Scientist: The surface this antibody Fv covers is mostly helical, with several arginines and an adjoining loop. It belongs to a metal-sensitive transcriptional regulator from the Patescibacteria group.

The target sequence is: MKKTHKYQLLINRLNRAEGQVRALRESLEKDSIKDCKEFITQIKAARSALKHTSEQYVLMHIKKCQSLPAKKRDEQISEAIKVLASD

The starting Fv is: VH: EVQLVQSGAEVKKPGSSVKVSCKASGGTLNDHEVSWVRQAPGQGLEWMGGIFPADGDTNYAQKFQGRVTITADESTSTAYMELSSLRSEDTAVYYCARENSGDSESAFVLASWGQGTLVTVSS VL: NFMLTQPHSVSESPGKTVTISCTRSSGDIYLQLVYWYQQRPGSAPTTVIYRNDKRPSGVPDRFSGSIDSSSNSASLTISGLKTEDEADYYCQSNDFSLDIYVFGGGTKLTVL

Folding the sequences together gives this model.
Amino acid sequence: MKKTHKYQLLINRLNRAEGQVRALRESLEKDSIKDCKEFITQIKAARSALKHTSEQYVLMHIKKCQSLPAKKRDEQISEAIKVLASD
Amino acid sequence: EVQLVQSGAEVKKPGSSVKVSCKASGGTLNDHEVSWVRQAPGQGLEWMGGIFPADGDTNYAQKFQGRVTITADESTSTAYMELSSLRSEDTAVYYCARENSGDSESAFVLASWGQGTLVTVSS
Amino acid sequence: NFMLTQPHSVSESPGKTVTISCTRSSGDIYLQLVYWYQQRPGSAPTTVIYRNDKRPSGVPDRFSGSIDSSSNSASLTISGLKTEDEADYYCQSNDFSLDIYVFGGGTKLTVL
């Protein structure tokens, strides 16, 4: 049985996003884009995939904080939320 | 390399529901999207929905929204698809399939398929 | 939302070449990736082409994939046809903005 990496879910989600970005790059290289709106829509889809990955990372961090004393837990969670909420 | 083993064939009455299981062996489902795809007799493949078992994130085809529920049990590396309010046109082979996203080259490939589960809806 | 349209059936003689088309109804086909599956009777599908034109290990090089932006279509080409190639073939792509998979209607290949 193959061992699962601690962050394997996030690694797989990043691989999916990389695949989307590669398709966008290749379409530019081949000068194959016919619909400007569709290209921008797919850029936004890739951005959303990365945002979802960052949200999942923050949730994993919050779960790790559950074992901390309450004051430290609240501080760490507050910091993580501030980072996620900032653009 | 990963093998997906599905639960056995079922015969159901109209109006009832069915729950099909999909268990991984030789690997895991937990970190990859698992999709459910059905095929009515003599018809084509139809994607129903999928789940990431590790975080429970689901997406459904619009046609099945409201009738299909896809769940997963991480501890057993098993995904489930439940289809409610069954009709005769739901008679089909139901497949589970796992994406291979451990490599960006093969992302979105439905790489591993279960053997299929025949669900027959008849009165 | 988009549809992938395939011919219902195609036929050709052993040793010849066949091409199965997969036309995307809206949006640029190059902006989403295309995958091809072979399904023999009684069996689950298997991948023959991924990412438009790539073959998994074990798939013969007589299978090839291509994209034509002018017709907004993908094609699966099988050269040197063998009787064992008789199967149903499905294209698949995605809608990344909706995070869903879409299959073509399927093409029955008959080798006469």
């Amino acid at each position: 049985m193959k061992k699962t990496h601690k962050y394997q879910l996030l690694i797989n989600r990043l691989n999916r996003a990389e695949g989307q970005v590669r398709a966008l790059r290749e379409s530019l290289e081949k000068d194959s884009i016919k619909d400007c709106k569709e290209f921008i829509t797919q850029i936004k889809a890739a951005r959303s995939a990365l945002k979802h990955t960052s949200e999942q990372y923050v949730l994993m961090h919050i779960k790790k904080c559950q074992s901390l004393p309450a004051k430290k837990r609240d501080e760490q969670i507050s910091e993580a939320i501030k980072v996620l909420a900032s653009d | 390399e990963v093998q997906l083993v599905q639960s056995g064939a079922e015969v159901k009455k109209p109006g009832s529901s069915v729950k099909v299981s999909c268990k991984a062996s030789g690997g895991t489902l937990n970190d990859h999207e698992v999709s459910w795809v059905r095929q009515a007799p003599g018809q084509g493949l139809e994607w129903m929905g999928g789940i990431f078992p590790a975080d429970g994130d689901t997406n459904y085809a619009q046609k099945f929204q409201g009738r299909v529920t896809i769940t997963a049990d991480e501890s057993t590396s098993t995904a489930y698809m439940e289809l409610s309010s069954l009709r005769s046109e739901d008679t089909a082979v139901y497949y589970c399939a796992r994406e291979n996203s451990g490599d960006s080259e093969s992302a979105f490939v439905l790489a591993s398929w279960g053997q299929g589960t025949l669900v027959t809806v008849s009165s | 939302n988009f549809m992938l349209t395939q011919p219902h059936s195609v036929s050709e003689s052993p040793g010849k070449t066949v091409t199965i088309s997969c036309t995307r109804s809206s949006g640029d086909i190059y902006l989403q990736l295309v995958y091809w599956y072979q399904q023999r009777p009684g069996s689950a599908p298997t991948t023959v082409i991924y990412r438009n034109d790539k073959r998994p290990s074990g798939v013969p090089d007589r299978f090839s994939g291509s994209i034509d932006s002018s017709s907004n279509s993908a094609s699966l080409t099988i050269s040197g046809l063998k009787t064992e190639d008789e199967a149903d073939y499905y294209c698949q792509s995605n809608d990344f903005s909706l995070d869903i998979y879409v299959f073509g209607g399927g093409t029955k290949l008959t080798v006469l």

How should I read the comparisons?

Colleague: All structures and binding outcomes here are computed, and none has been measured. Each step mutates the current lead, the best design so far, and its mutations carry forward only if it ranks higher. Binder residues are marked VH or VL and numbered sequentially along each chain.

Scientist: What happens with VH Phe52 to Tyr and VH Asp55 to Ser?

Colleague: The variant is predicted to bind worse. In the starting design, VH Phe52 rests against target Arg13 and Arg16, while VH Asp55 forms a salt bridge with Arg13 and touches Leu9 and Gln56. Serine gives up that charge, which may matter, but the variant has no reliable pose to show which mutation is responsible.

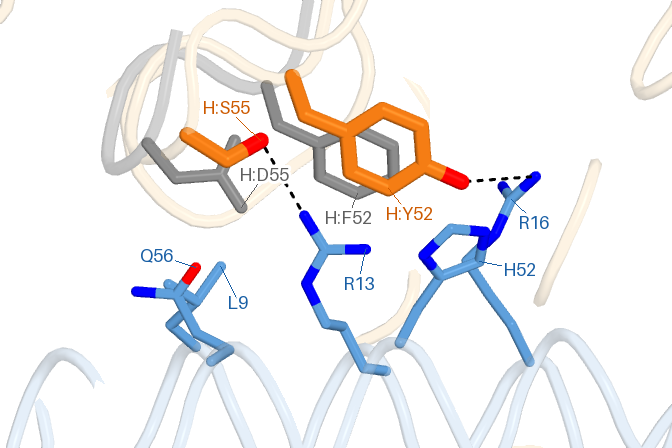
VH Phe52 to Tyr and VH Asp55 to Ser, with old side chains gray, new ones orange, and target Leu9, Arg13, Arg16, His52 and Gln56 blue. In every panel, a dashed line is a polar contact in that particular model; a bond that most other predictions lack is treated as absent in the text.

Scientist: And VH Asp31 to Ser with VL Phe96 to Leu?

Colleague: Predicted affinity falls. VH Asp31 lies against target Gln8 and Leu9, its backbone hydrogen bonding to Asn12, and VL Phe96 meets target Gln20. Smaller side chains might cover these patches less well, though the new complex is too uncertain to tell.

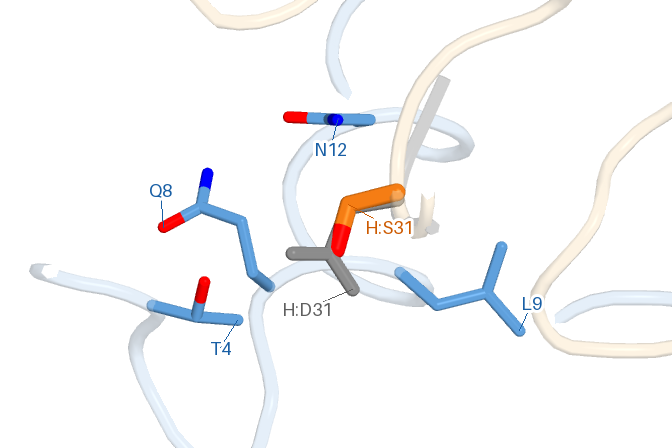
VH Asp31 to Ser, with target Thr4, Gln8, Leu9 and Asn12.

Scientist: What about VH Asp57 to Leu and VH Glu99 to Tyr?

Colleague: That ranks far lower. VH Asp57 pairs with target Arg13 and hydrogen bonds to His52, and VH Glu99 pairs with target Arg16. Removing an acidic partner from both arginines is a plausible cause, but the variant cannot be placed with confidence.

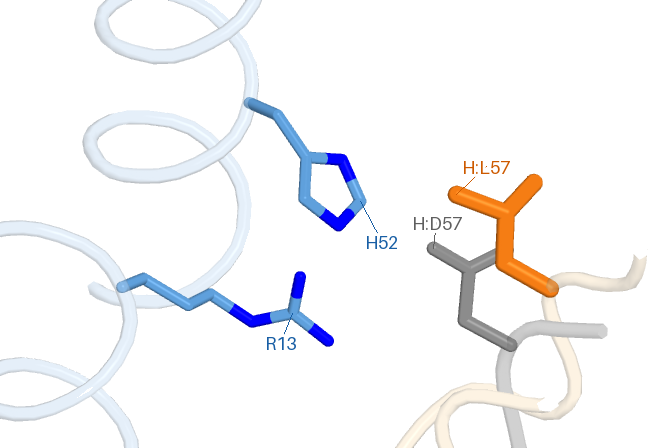
VH Asp57 to Leu, with target Arg13 and His52.

Scientist: How do VL Asp28 to Gly and VL Phe96 to Gly fare?

Colleague: They make a far poorer predicted binder. Glycine can reproduce neither the hydrogen bonds from VL Asp28 to the backbone of target Lys34 and Asp35 nor the packing of VL Phe96 on target Gln20. It may also loosen the binder's loops, although there is no dependable structure to check.

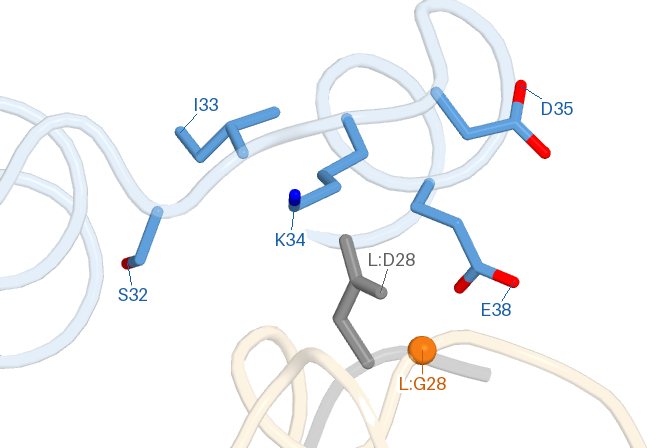
VL Asp28 to Gly, with target Ser32, Ile33, Lys34, Asp35 and Glu38.

Scientist: What do VH His32 to Tyr and VH Ser104 to Pro do?

Colleague: Predicted affinity rises, and this becomes the current lead. VH His32 only grazes target Asn12, whereas tyrosine packs against it. Proline keeps the serine's contacts with target Asn15 and Glu18 but loses its hydrogen bond to Arg22. Added aromatic packing or a stiffer CDR-H3 could outweigh that loss; the step cannot separate them.

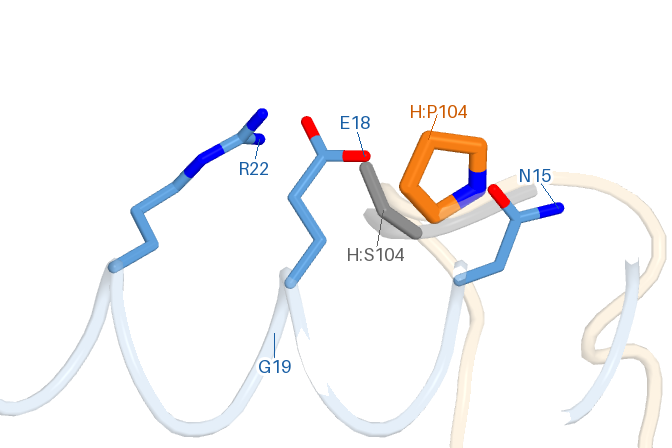
VH Ser104 to Pro, with target Asn15, Glu18, Gly19 and Arg22.

Scientist: And VH Glu99 to Asp alone?

Colleague: It is predicted to bind better and takes over as the current lead. Both acids form a salt bridge with target Arg16, and elsewhere VH Asp55 gains a hydrogen bond to target His52. With the charge unchanged, the shorter side chain presumably fits the spacing better.

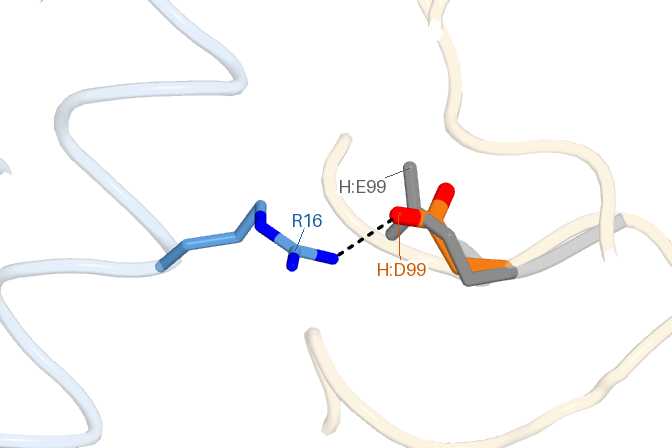
VH Glu99 to Asp, with target Arg16.

Scientist: What about VH Phe108 to Tyr with VL Tyr30 to Arg?

Colleague: The pair ranks lower. VH Tyr108 still packs on target Arg16 and adds hydrogen bonds to its backbone and to Gln20. VL Tyr30 lies against target Lys30 and Ser32; arginine hydrogen bonds to Ser32, but leaves Lys30 and brings a positive charge near Lys34. Repulsion may contribute, and new hydrogen bonds need not repay the cost of taking polar groups out of water.

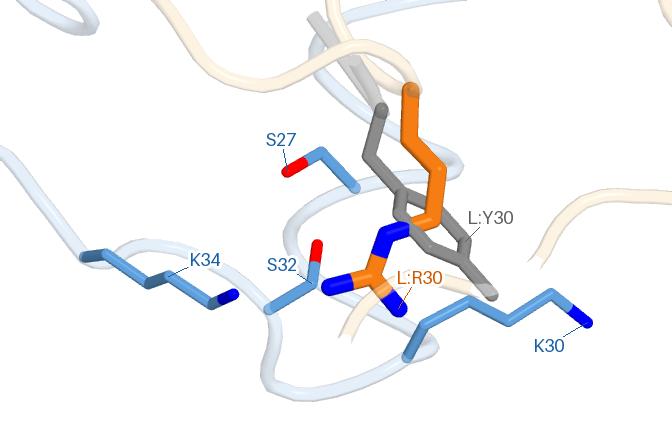
VL Tyr30 to Arg, with target Ser27, Lys30, Ser32 and Lys34.

Scientist: Suppose VL Tyr30 to Arg comes with VH Asp31 to Tyr?

Colleague: Predicted affinity decreases. VH Tyr31 touches target Thr4, where the aspartate makes a hydrogen bond in the current lead, and VH Tyr32 loses its packing on target Asn12. VL Arg30 trades packing on target Lys30 and Ser32 for a hydrogen bond to the Ser32 backbone. The arginine is common to both setbacks, which makes it a suspect without isolating it.

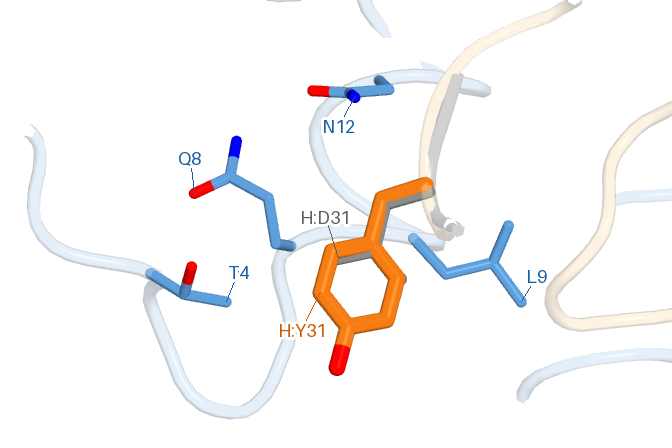
VH Asp31 to Tyr, with target Thr4, Gln8, Leu9 and Asn12.

Scientist: And VL Tyr30 to Ile?

Colleague: It ranks about the same, so the current lead stays. Isoleucine preserves the packing on target Lys30 and Ser32 and also reaches Ser27. This suggests that an uncharged side chain able to pack is enough here, with or without a ring.

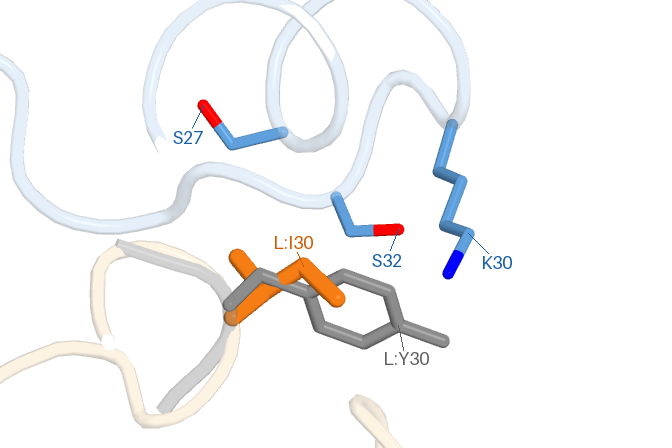
VL Tyr30 to Ile, with target Ser27, Lys30 and Ser32.

Scientist: What comes of VH Phe52 to Ile and VL Gly27 to Thr?

Colleague: Predicted affinity is essentially unchanged. Isoleucine gives up the ring's packing on target Arg13 and Arg16, and VL position 27 hardly meets the target either way. Meanwhile, VL Tyr30 shifts from target Lys30 toward Ile33 and Lys34. Either gains offset losses, or the ring matters less than its contacts imply.

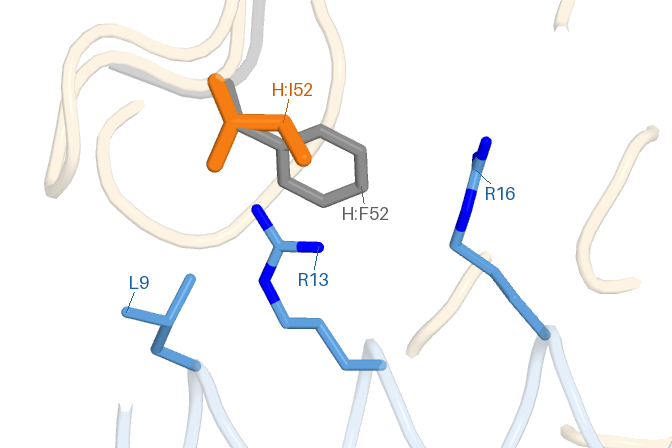
VH Phe52 to Ile, with target Leu9, Arg13 and Arg16.

Scientist: How about VH Asp31 to Ser with VH Ser101 to Pro?

Colleague: That is a poorer predicted binder. Proline retains the contacts of VH Ser101 with target Asn12, Asn15 and Arg16. VH Ser31 adds hydrogen bonds to target Asn12 and Arg16 but lets go of Thr4 and Leu9, and VH Tyr32 and VH Asp55 also lose contacts. Thinner coverage around target Leu9 may be the cost, though the proline could share the blame.

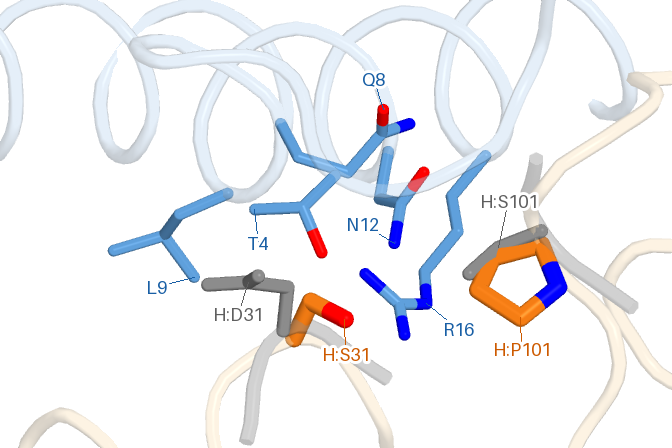
VH Asp31 to Ser and VH Ser101 to Pro, with target Thr4, Gln8, Leu9, Asn12 and Arg16.

Scientist: And VL Leu31 to Trp with VL Phe96 to Val?

Colleague: Predicted affinity falls sharply. VL Leu31 nestles among target Leu24, Glu38, Phe39 and Gln42. Tryptophan hydrogen bonds to Glu38 but loses the hydrophobic partners Leu24 and Phe39, perhaps because it is too bulky to settle there. VL Val96 still touches target Gln20 and adds Ala45, yet losing the ring may hurt too.

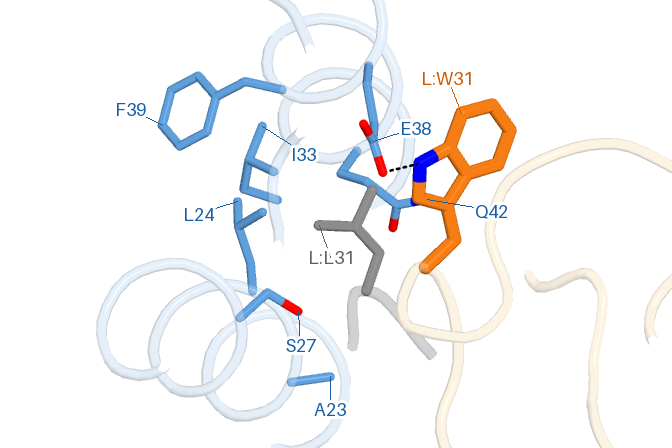
VL Leu31 to Trp, with target residues including Leu24, Glu38, Phe39 and Gln42.

Scientist: What does VH Ser101 to His do?

Colleague: It is predicted to bind worse. The serine sits against target Asn12 and Arg16, with its backbone hydrogen bonded to Asn15, whereas histidine merely brushes Asn12. VH Ala107 also comes off target Arg16. The likely reading is that this position has little room for a large side chain.

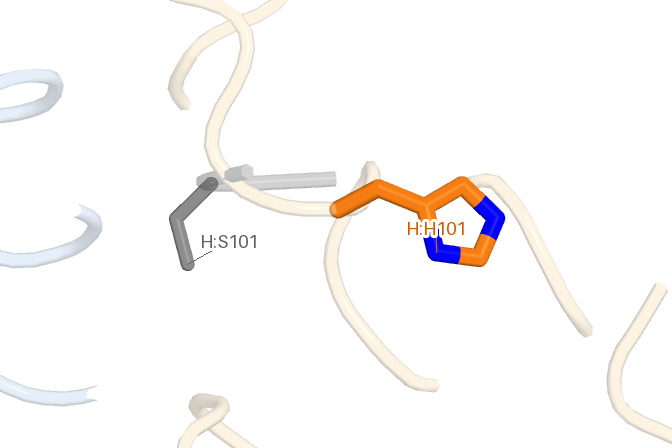
VH Ser101 to His, with the old binder laid onto the new pose and no target residue near enough to draw.

Scientist: And VH Gly27 to Ala?

Colleague: The ranking holds about level. Both residues make only glancing contact with target Met1. Neighboring VH Thr28 gains packing on that methionine, but this edge of the interface seems to count for little.

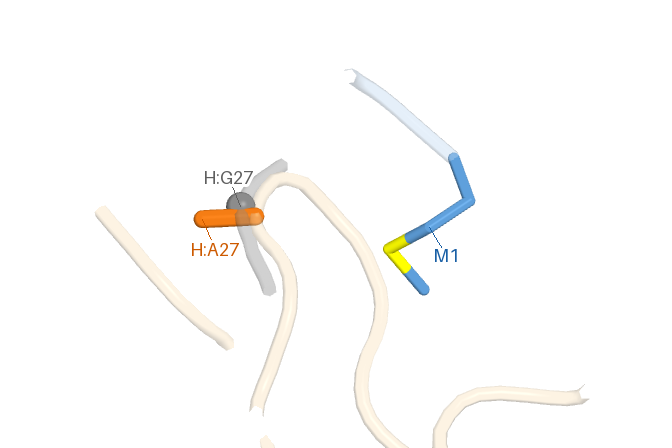
VH Gly27 to Ala, with target Met1.

Scientist: What happens with VH Asp57 to Arg and VL Phe96 to Leu?

Colleague: The variant ranks lower. Reversing the charge at VH position 57 removes a salt bridge to target Arg13, and nearby VH Asp55 loses its contacts with target Leu9 and His52. VL Leu96 still packs on target Gln20. The lost bridge is the more visible explanation, but every variant replacing VL Phe96 has also ranked lower.

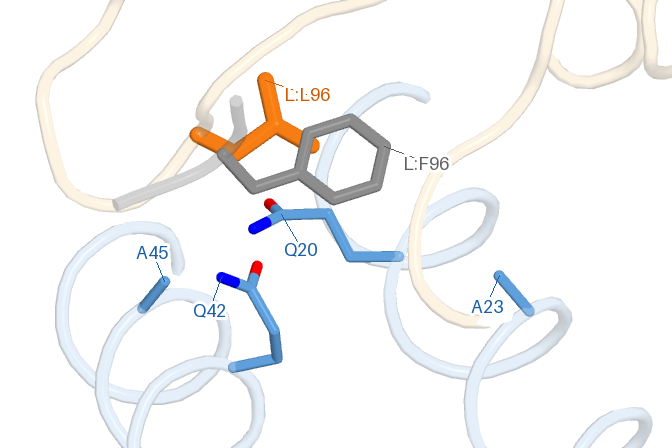
VL Phe96 to Leu, with target Gln20, Ala23, Gln42 and Ala45.

Scientist: How do VH Asp31 to Tyr and VL Leu33 to Gln fare?

Colleague: Predicted affinity stays about the same. The tyrosine again swaps a hydrogen bond to target Thr4 for packing while keeping Gln8, Leu9 and Asn12, and glutamine touches target Ala23 as leucine does. Tolerance of VH Tyr31 here adds to the suspicion that VL Arg30 is the problem in their earlier pairing.

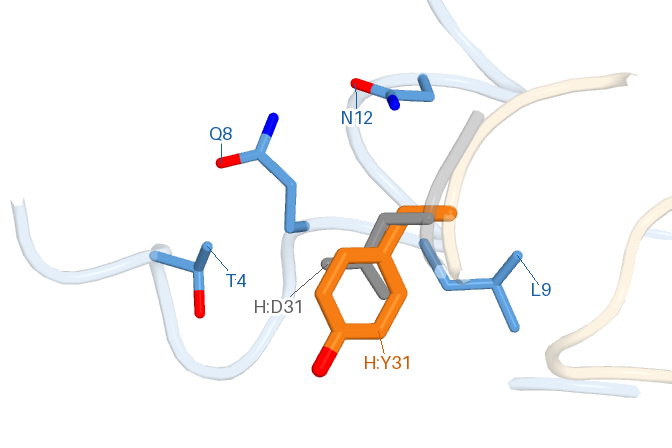
VH Asp31 to Tyr, beside target Thr4, Gln8, Leu9 and Asn12.

Scientist: And VH Asp31 to Glu?

Colleague: It is a comparable predicted binder, and the current lead stands. Glutamate packs on target Thr4, Gln8 and Leu9 and keeps the backbone hydrogen bond to Asn12. The aspartate's hydrogen bond to Thr4 therefore looks dispensable.

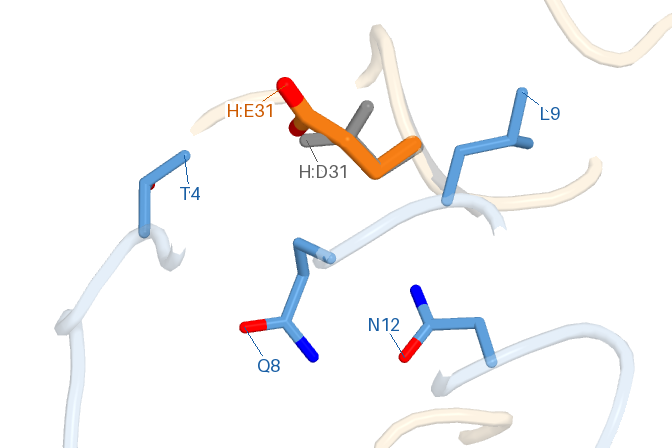
VH Asp31 to Glu, with target Thr4, Gln8, Leu9 and Asn12.

Scientist: What about VH Glu33 to Leu with VL Leu33 to Pro?

Colleague: Predicted affinity increases, making this the current lead. VH Leu33 gives up the glutamate's salt bridge and scarcely reaches target Arg16, while VL Pro33 keeps the contact with target Ala23. Elsewhere, the VH Pro104 backbone gains a hydrogen bond to target Arg22. These contacts do not fully explain the gain. Target Arg16 still has VH Asp99 and VL Asp99, so another acid may be surplus, and proline may steady CDR-L1, but neither mutation can be credited alone.

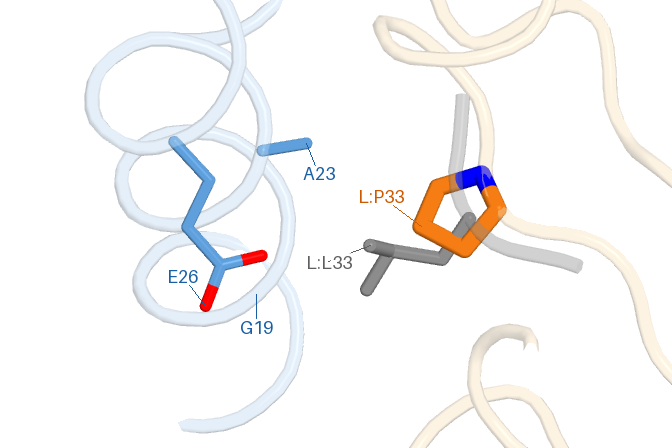
VL Leu33 to Pro, with target Gly19, Ala23 and Glu26.

Scientist: Which design ranks highest overall?

Colleague: That one, and it is predicted to bind far better than the start, with a confidently modelled interface. It carries VH His32 to Tyr, VH Glu33 to Leu, VH Glu99 to Asp, VH Ser104 to Pro and VL Leu33 to Pro.

Its sequence is: VH: EVQLVQSGAEVKKPGSSVKVSCKASGGTLNDYLVSWVRQAPGQGLEWMGGIFPADGDTNYAQKFQGRVTITADESTSTAYMELSSLRSEDTAVYYCARDNSGDPESAFVLASWGQGTLVTVSS VL: NFMLTQPHSVSESPGKTVTISCTRSSGDIYLQPVYWYQQRPGSAPTTVIYRNDKRPSGVPDRFSGSIDSSSNSASLTISGLKTEDEADYYCQSNDFSLDIYVFGGGTKLTVL

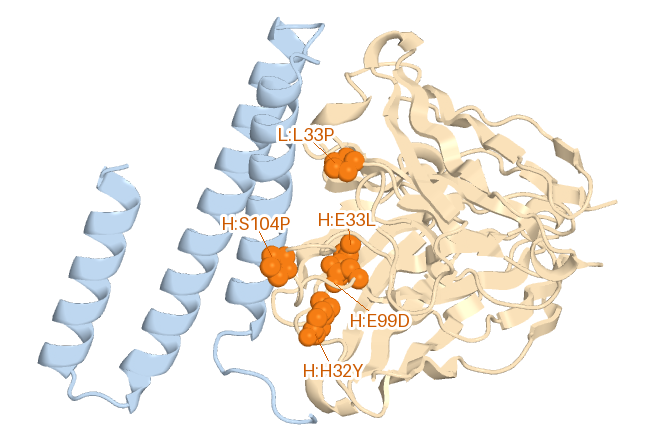
The whole final complex, with the target pale blue, the binder pale orange and side chains that differ from the start as orange spheres.

Scientist: So what does this target want from a binder?

Colleague: The predictions favor well-placed acids facing its arginines: VH Asp55 and VH Asp57 at Arg13, VH Asp99 and VL Asp99 at Arg16, and VH Glu105 at Arg22. Aspartate over glutamate at VH position 99 is the only gain traced to a single mutation. VH Tyr32 with VH Pro104, and VH Leu33 with VL Pro33, are favored as pairs.

Around the charges, they favor close packing: a small residue at VH position 101, a side chain at VH position 31 that reaches target Leu9, leucine at VL position 31 against target Leu24 and Phe39, and tyrosine or isoleucine at VL position 30. VL Phe96 at target Gln20 looks worth keeping, though it is never changed alone.

They argue against bulk at VH position 101 and, from paired mutations only, against tryptophan at VL position 31, arginine beside the target's lysine-bearing loop, glycine in place of contacting side chains, and removing the acids that face target Arg13.